User: The target is the uncharacterized FAD-binding protein C1783.01 from Schizosaccharomyces pombe.

Target sequence: YGIFAAPILDVRVLTNPGAVKRTYNLCLDISKYPLLEGKDWKIGGSFGIMPPNSDAEVLHLAHLLKIPQHELYVTKVLRTNGGRWPTIWGEDKPRCLYTSLYHIFKWCSDFISKPPTKSLIRLLAEHTLNPVEKSVLLALSDFRQDESYCRICTQSCVTLPDILEAFPSCHPPVDHLISALPQLMPRWYSISNDPSLANKRLEMAFTVQEYHSPNGQSRTGICTGFLEDLALAFLKARHDGSLANKKFTVPMFRGVQQNPFAK

Starting antibody Fv, with heavy (HC) and light (LC) chains each numbered sequentially: VH: EVQLVQSGAEVKKPGESLRISCKGSGYSFTDYWMHWVRQAPGQGLEWMGGIYPGDYDTGYNQKFKGRVTISADKSISTAYLQWSSLKASDTAMYYCARGGYDFWKGSYPFDYWGQGTLVTVSS VL: AIQLTQSPSSLSASVGDRVTITCSATSSVRYMHWYLQKPGQSPQLLIYDASNRATGVPDRFSGSGSGTDFTLKISRVEAEDVGVYYCQQYRSYPLTFGQGTKVEIK

Modelled complex:
């Protein structure tokens, strides 16, 4: 995977405090980005950011799945069937992956940004012990009607953790669950400057995406929430005079190359 | 070594309350389900319910729901089965059993059992 | 509730005999487990997930089956194998056991 940890050089808040929308400008150091064949950055090009799930969300999911804390970080050997999982580049051949459940949930699995599919809800229903809870999940996954699924899962922004919390007798096998979850996908941003003319500095702006959970709790999009957390931590470190002691990086890759080599 | 040690035999009268205990040791108590299984004299095994001490999540056999309370105290690695009002039909051997743990496959056999607590309820 | 019916309800075997016990479920189950309760003892796990032997269980015990029909076999029964054998499902609450198969050694 050719993902580069670009240091944040500067953050500017582009909206007033308390505004309905929050927008930031990030300046990233791409001077050490590995370029292939002498290629350089271009204004108006695109780049991808690979957003992780937050640690709070990963730990919450592990708790709901009743995964022992010590098992979350144990290195395991996983055999892939090829295709997209656990890689963003659509790898077609089976291979062994040496990783932990923490790493899979942190970097590989999208359990927050999309409502569970009917197929995933069907898997959950098949592993639900309480017959009343199971019948509700079966109804949500019924392919012959969409009314309940659209109202509950799509329109109410329901996530996998929300379902596991509402259906406590649901204990899906984790190996099936990881196979059924969509992969975290990069989010694409435009380069707003010409980094070849700006000492290899890349500028981009983002607006925080907000929505509400079924119980009315405010939530942010995975990528813009991740970027906001970094931005706020950077600004705090700058205000406190601790910036030199901390590293703030954005995992990114250049958009002009498909399937860059992983190093 | 995994061990489940239950409280001693009880002789009670109908209408009395009772709490029996199961102390788990030799493993991470909060990481495994603890189940209660009853065996009436001369009869087979009957699942009553269980608790996950990590978050106190419970599952009950509907036959016993409202008649017994399953609880745990994770600070002392102990699970409990409690009646508010015993009946003569509650005379049985009561076992605690640990739900084994394979979260990968979703497999939870009862891999370790307590020695049993005989409860006798007679007038 | 998923009911489990074992066959036979009881049997008497000589040391060295092959013993076969079946468990039939009223609905498809994913996780069938088998336990032995020796006289005066707590139950003990023998087979989990239909076919895997628990730790310390001799290789004369084997399990097979899927769906609604499961089998426990003892290839060469020994005197210590006396007791009541139970199957158990972990598919749906309430978790249920079979009625038991009593094995006696003559």
């Amino acid at each position: 995977y050719g993902i580069f940890a670009a240091p944040i050089l500067d953050v500017r808040v582009l909206t007033n405090p308390g505004a309905v929308k929050r927008t930031y400008n990030l300046c990233l150091d791409i001077s050490k980005y590995p370029l292939l064949e002498g290629k350089d950055w271009k204004i108006g090009g695109s780049f991808g950011i690979m957003p992780p799930n937050s640690d709070a969300e990963v730990l919450h999911l592990a708790h709901l799945l009743k995964i022992p804390q010590h098992e979350l970080y144990v290195t395991k050997v996983l055999r892939t069937n090829g295709g997209r999982w656990p890689t963003i580049w659509g790898e077609d051949k089976p291979r062994c992956l040496y990783t932990s459940l923490y790493h899979i949930f942190k970097w590989c699995s999208d359990f927050i940004s999309k409502p569970p599919t009917k197929s995933l809800i069907r898997l959950l229903a098949e592993h639900t012990l309480n017959p009343v809870e199971k019948s509700v999940l079966l109804a949500l996954s019924d392919f012959r009607q969409d009314e309940s699924y659209c109202r509950i899962c799509t329109q109410s922004c329901v996530t996998l953790p929300d379902i596991l919390e509402a259906f406590p007798s649901c204990h899906p096998p984790v190996d099936h669950l990881i196979s059924a979850l969509p992969q975290l996908m990069p989010r694409w941003y435009s380069i707003s400057n010409d980094p070849s003319l700006a000492n290899k500095r890349l500028e981009m702006a983002f607006t925080v995406q907000e929505y509400h959970s079924p119980n009315g709790q405010s939530r942010t999009g995975i990528c813009t929430g991740f970027l906001e957390d970094l931005a706020l931590a950077f600004l705090k470190a700058r205000h406190d005079g601790s910036l030199a002691n901390k590293k703030f990086t954005v995992p990114m890759f250049r958009g002009v190359q498909q399937n860059p080599f992983a190093k | 070594e995994v061990q489940l040690v239950q409280s001693g035999a009880e002789v009670k009268k109908p209408g009395e309350s009772l709490r029996i205990s199961c102390k788990g040791s030799g493993y991470s108590f909060t990481d495994y389900w603890m189940h209660w299984v009853r065996q009436a004299p001369g009869q087979g095994l009957e699942w009553m319910g269980g608790i996950y001490p990590g978050d106190y999540d419970t599952g009950y056999n509907q036959k016993f729901k409202g008649r017994v309370t399953i609880s745990a105290d994770k600070s002392i690695s102990t699970a409990y089965l409690q009646w508010s009002s015993l009946k003569a039909s509650d005379t049985a051997m009561y076992y605690c059993a640990r739900g084994g743990y394979d979260f990968w496959k979703g497999s939870y056999p009862f891999d370790y059992w307590g020695q049993g607590t005989l409860v006798t309820v007679s007038s | 509730a998923i009911q489990l019916t074992q066959s036979p309800s009881s049997l008497s075997a000589s040391v060295g005999d092959r013993v076969t016990i079946t468990c039939s479920a009223t609905s498809s189950v994913r996780y069938m487990h088998w336990y032995l309760q020796k006289p005066g003892q707590s139950p003990q796990l023998l087979i989990y997930d239909a076919s895997n032997r628990a730790t310390g269980v001799p290789d004369r015990f084997s399990g097979s089956g899927s769906g609604t029909d499961f089998t426990l076999k003892i290839s060469r029964v020994e005197a210590e194998d006396v007791g009541v054998y139970y199957c158990q499902q972990y598919r749906s609450y309430p978790l249920t056991f079979g009625q038991g198969t009593k094995v006696e050694i003559k």

Advisor: All structures and outcomes here are computed predictions, not measurements.

User: Does HC G50I+G99L improve complementarity at the interface?

Advisor: No, predicted binding worsens. Neither glycine has a steady target contact. HC Ile50 now reaches target Leu129, while HC Leu99 finds no partner. The antibody shifts, picking up target His70 but costing HC Phe103 its contacts with target Ile67 and Pro68 and its backbone hydrogen bond to Val174. Those losses may outweigh the gains.

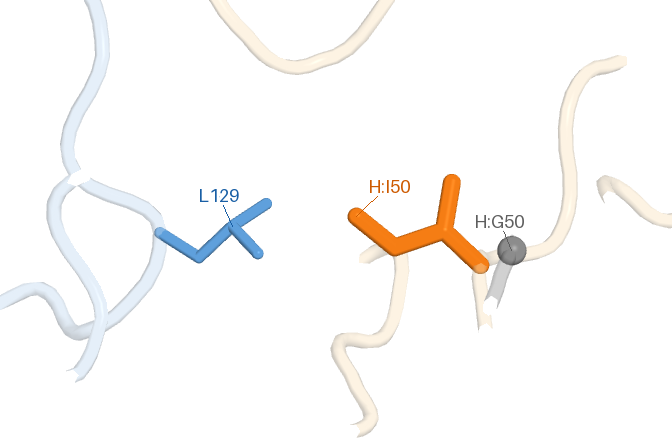
HC G50I beside target Leu129, with the old residue gray, the new one orange and the target blue. Here and below, any dashes link polar atoms that lie close in one sampled model; a bond that most other predictions lack is treated as absent in the text.

User: Relative to the running best, would LC S92D raise or lower binding?

Advisor: Probably lower it, the predictions say. LC Ser92, in CDR-L3, hydrogen-bonds to the backbone of target Leu129, and aspartate trades that for a salt bridge with target Lys134. HC Phe103 and Trp104 also lose packing against target Val174 and Lys76, respectively, which the new charge pair may not repay.

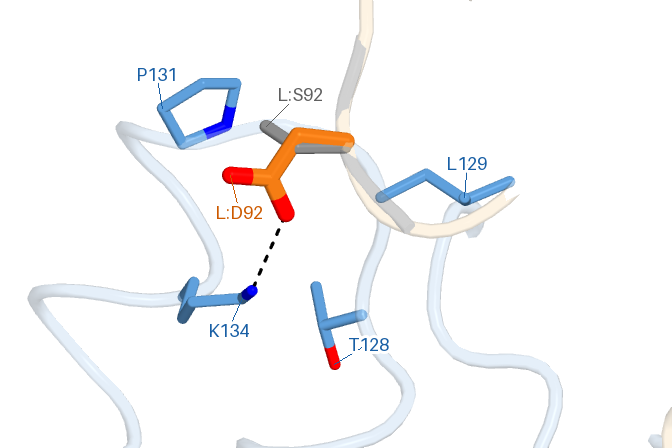
LC S92D with target Thr128, Leu129, Pro131 and Lys134.

User: Briefly: HC Y101R+W104F + LC R91S and binding?

Advisor: Probably impairs it, as modelled. In CDR-H3, HC residue 101 leaves target Lys66 and Pro68 to hydrogen-bond with His70 and pair with Glu71. HC Phe104 still lies against target Lys76, Leu78 and Leu101, but lacks the tryptophan's backbone bonds to Val174 and Asp175. LC Ser91 removes a positive charge near target Lys134. The pose shifts too, and no single mutation can be blamed.

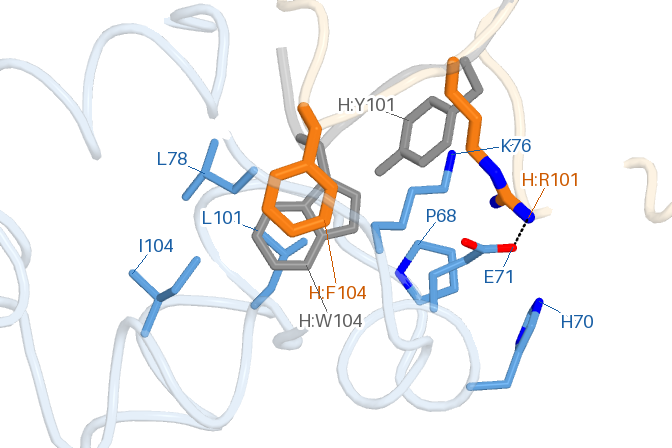
HC W104F and Y101R with target His70, Glu71, Lys76, Leu78 and Leu101.

User: Should I expect HC Y56S+Y101R+K105R + LC R91S to boost binding?

Advisor: Yes, a boost is predicted, and this mutant becomes the running best. HC Arg101 keeps the tyrosine's contacts with target Pro68 and the Lys66 backbone. HC residue 56 has no steady contact either way, and HC residue 105 only grazes the target. Removing LC Arg91 plausibly relieves repulsion from target Lys134, though that mutation is not tested alone.

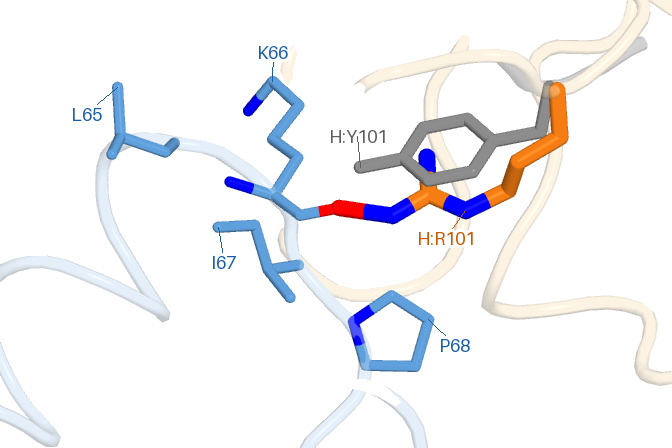
HC Y101R with target Leu65, Lys66, Ile67 and Pro68.

User: Does HC F103Y+W104F improve the fit to the target?

Advisor: No, predicted binding worsens greatly. In the running best, HC Phe103 rests on target Ile67, Pro68, Glu71, Leu101 and Val174, while HC Trp104 covers an overlapping patch that includes Lys76 and Leu78. Both also make backbone hydrogen bonds. Adding a hydroxyl and shrinking a ring might disturb the fit in this background, but the mutant has no reliable pose to inspect.

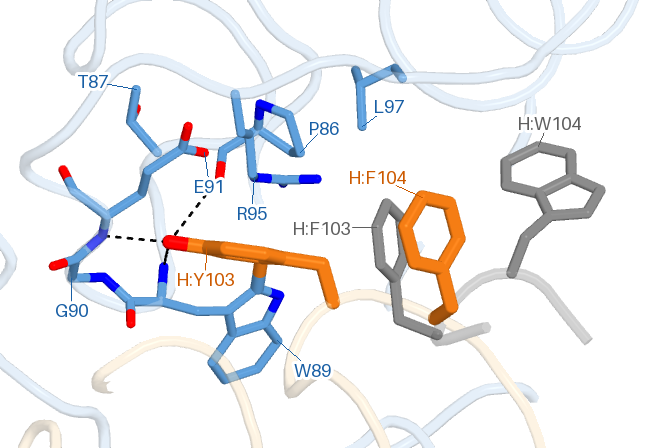
HC F103Y and W104F with target Pro86, Trp89, Glu91 and Arg95.

User: Would HC G50I alone raise or lower binding against the running best?

Advisor: It is expected to lower it sharply. HC Gly50, in CDR-H2, has no lasting target contact, and with isoleucine the antibody cannot be placed confidently. The contacts do not explain the drop.

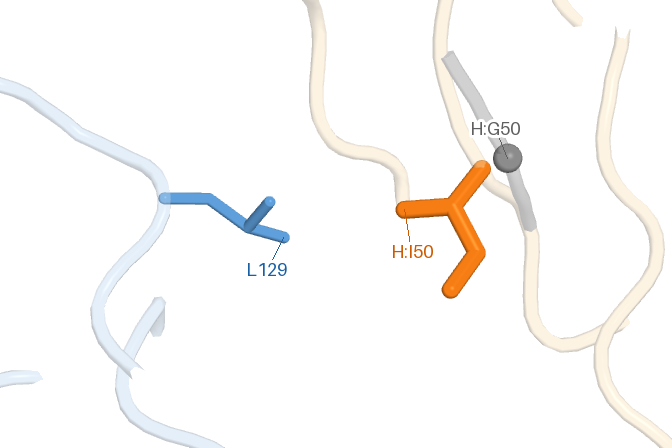
HC G50I with target Leu129.

User: Briefly: HC F103Y+W104L+R105K and binding?

Advisor: Impairs it severely in the predictions, leaving no dependable pose. Leucine may be too small to cover the target surface that HC Trp104 spans, including Leu78, Leu101 and Val174. However, HC Phe103 and the peripheral Arg105 change too, so the cause is uncertain.

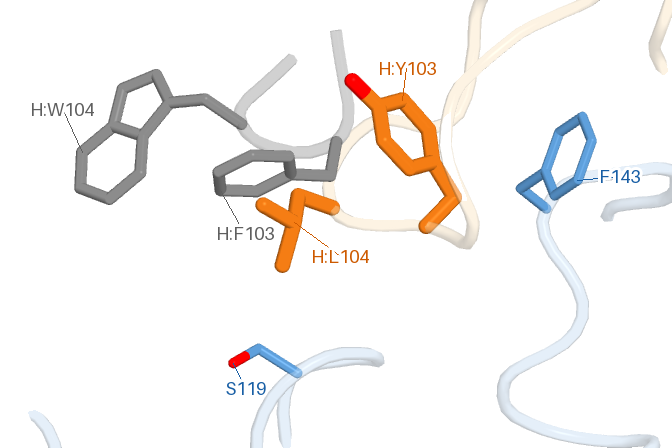
HC F103Y and W104L with target Ser119 and Phe143.

User: Should I expect HC G50I+F103Y+W104F to boost binding?

Advisor: Yes, a slight boost is predicted, making this the running best. HC Ile50 makes no steady contact, HC Tyr103 touches target Ile67 and Glu71, and HC Phe104 sits against target Lys76, Leu78 and Leu101. Both aromatic positions lose their backbone bonds, so the contacts do not account for the gain. HC G50I and the aromatic pair fare badly apart yet are tolerated together: their effects do not simply add.

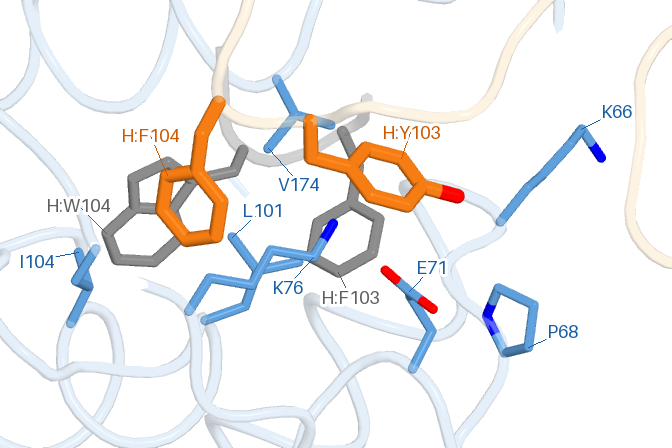
HC W104F and F103Y with target Glu71, Lys76, Leu101 and Val174.

User: Does HC D31I + LC Y31L+Y90S improve complementarity?

Advisor: No, computed binding is far worse. Beforehand, HC Asp31 lies against target Pro68, LC Tyr31 brushes target Pro173, and LC Tyr90 has no consistent partner. The two tyrosines might support the shape of their loops, but the mutant's placement is too uncertain to tell.

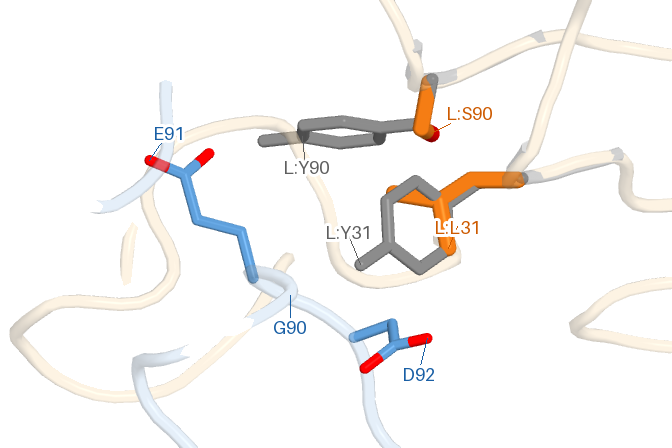
LC Y31L and Y90S with target Gly90, Glu91 and Asp92.

User: Relative to the running best, would HC W33S+G59F+F104H + LC Y93F raise or lower binding?

Advisor: Lower it greatly, as modelled, and no trustworthy pose emerges. Serine removes the HC Trp33 ring that meets target Lys66 and His171, and HC His104 is more polar than the phenylalanine facing target Leu78 and Leu101. Either could weaken packing. Meanwhile, HC residue 59 gains bulk where glycine has no steady contact, and LC Tyr93, beside target Leu129, loses its hydroxyl.

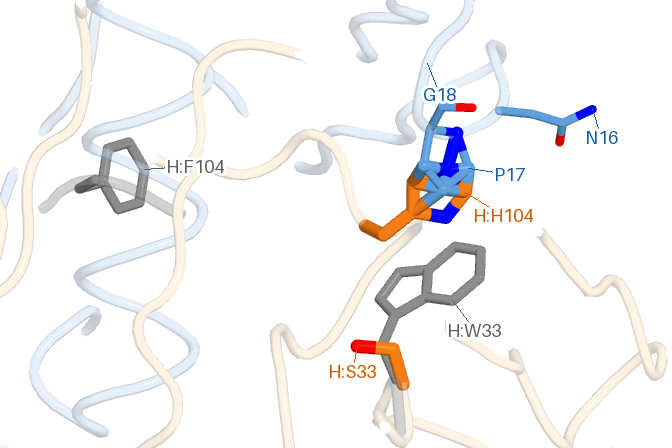
HC F104H and W33S with target Asn16, Pro17 and Gly18.

User: Briefly: HC T58K+G99L+F104W + LC R53K and binding?

Advisor: Improves predicted binding, and this mutant becomes the running best. HC Trp104 keeps the phenylalanine's contacts with target Lys76, Leu78 and Leu101 and adds Thr99, Ser100 and Ile104, suggesting that the larger ring fills this patch better. The other three positions have no steady target contact, though they could act indirectly. Elsewhere, HC Trp47 meets target Leu129, LC Arg30 forms a salt bridge with target Asp175, and LC Ser92 hydrogen-bonds to target Glu126.

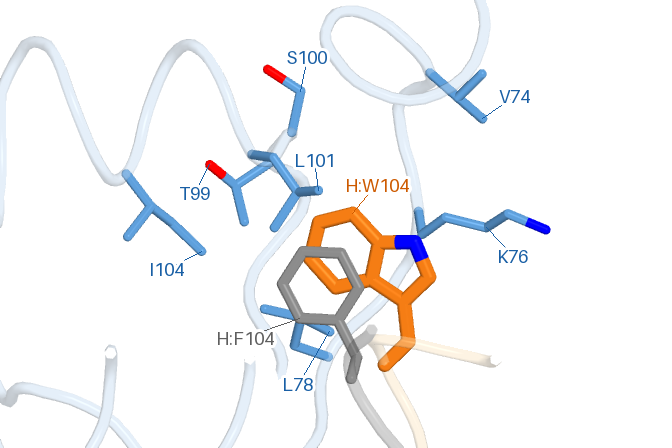
HC F104W with target Lys76, Leu78, Thr99, Ser100, Leu101 and Ile104.

User: Should I expect HC Y52Q to boost binding?

Advisor: No, expect a large decline. HC Tyr52, in CDR-H2, lies against target Lys66; glutamine loses that contact, and the antibody adopts a different pose. The flat ring likely supports the lysine's hydrocarbon stem, which a flexible, polar side chain would do poorly.

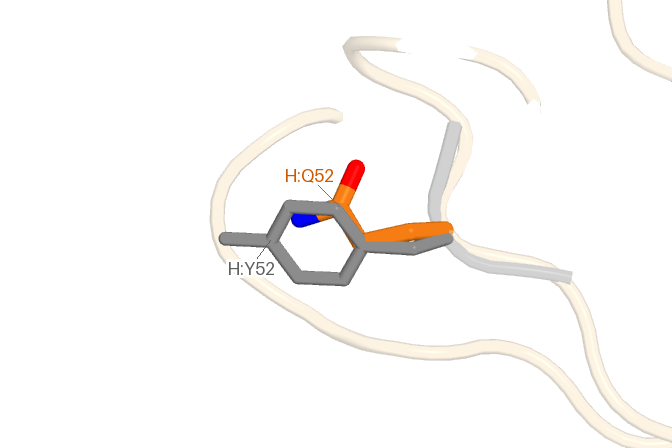
HC Y52Q, with no target residue near enough to draw.

User: Does HC K58T+R105Y + LC K53R improve the fit?

Advisor: No, predicted binding is about unchanged, so the running best stands. HC Tyr105 reaches target Leu78 where arginine has no steady partner, and HC Arg101 picks up target Glu71, without evident benefit. Neither reverted position engages the target before or after.

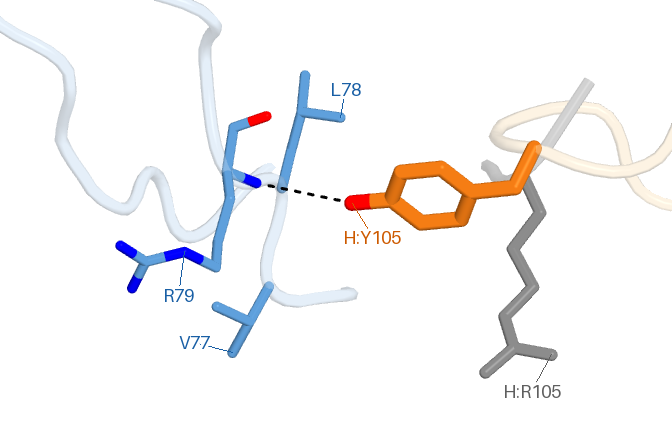
HC R105Y with target Val77, Leu78 and Arg79.

User: Would HC K58T+R105K+Y108W raise or lower binding relative to the running best?

Advisor: Probably lower it, by prediction. HC Tyr108 rests on target Pro173 and hydrogen-bonds to Asp175 and the Val174 backbone. Tryptophan keeps the first two contacts but only packs against Val174, and LC Arg30 loses its salt bridge to target Asp175. These polar losses may outweigh new contacts with target Glu71 and His127. HC residues 58 and 105 remain without steady partners.

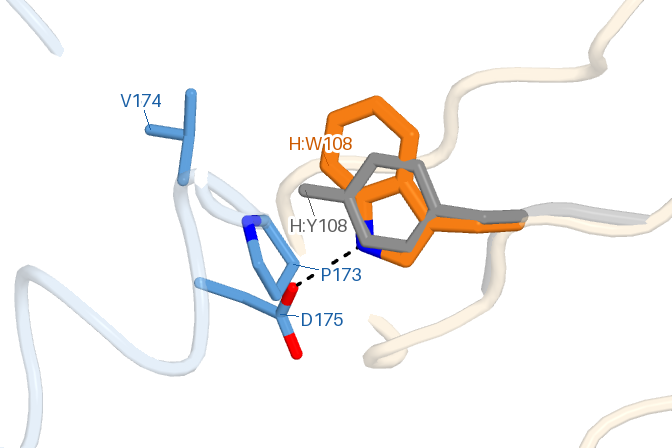
HC Y108W with target Pro173, Val174 and Asp175.

User: Which design is best overall?

Advisor: The one carrying HC G50I+Y56S+T58K+G99L+Y101R+F103Y+K105R + LC R53K+R91S. Its predicted binding is far better than the starting antibody's, and its interface is confidently modelled.

Final sequence: VH: EVQLVQSGAEVKKPGESLRISCKGSGYSFTDYWMHWVRQAPGQGLEWMGIIYPGDSDKGYNQKFKGRVTISADKSISTAYLQWSSLKASDTAMYYCARLGRDYWRGSYPFDYWGQGTLVTVSS VL: AIQLTQSPSSLSASVGDRVTITCSATSSVRYMHWYLQKPGQSPQLLIYDASNKATGVPDRFSGSGSGTDFTLKISRVEAEDVGVYYCQQYSSYPLTFGQGTKVEIK

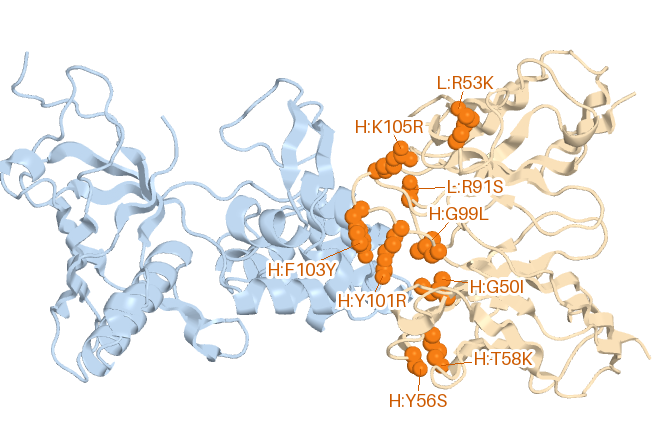
The final complex, with the target pale blue, the antibody pale orange and side chains that differ from the start as orange spheres.

User: What does this target want from a binder?

Advisor: The predictions favor aromatic packing flanked by polar bonds. In CDR-H3, that means HC Trp104 on the target's Leu78 and Leu101 patch, an aromatic HC residue 103 beside it, and HC Tyr108 bonding to target Val174 and Asp175. Target Lys66 suits the rings of HC Trp33 and Tyr52 together with the negative charges of HC Asp55 and Asp57. Target Leu129 takes hydrophobic contact from HC Trp47, HC Ile50 and LC Tyr93, while LC Arg30 pairs with target Asp175. Small, neutral serines appear to suit LC positions 91 and 92.

The predictions disfavor glutamine at HC 52 and probably aspartate at LC 92. Mutants with leucine or histidine at HC 104, or lacking the rings at HC 33 or LC 31 and 90, also fare badly, though each carries other mutations. HC positions 50, 103 and 104 are best judged together.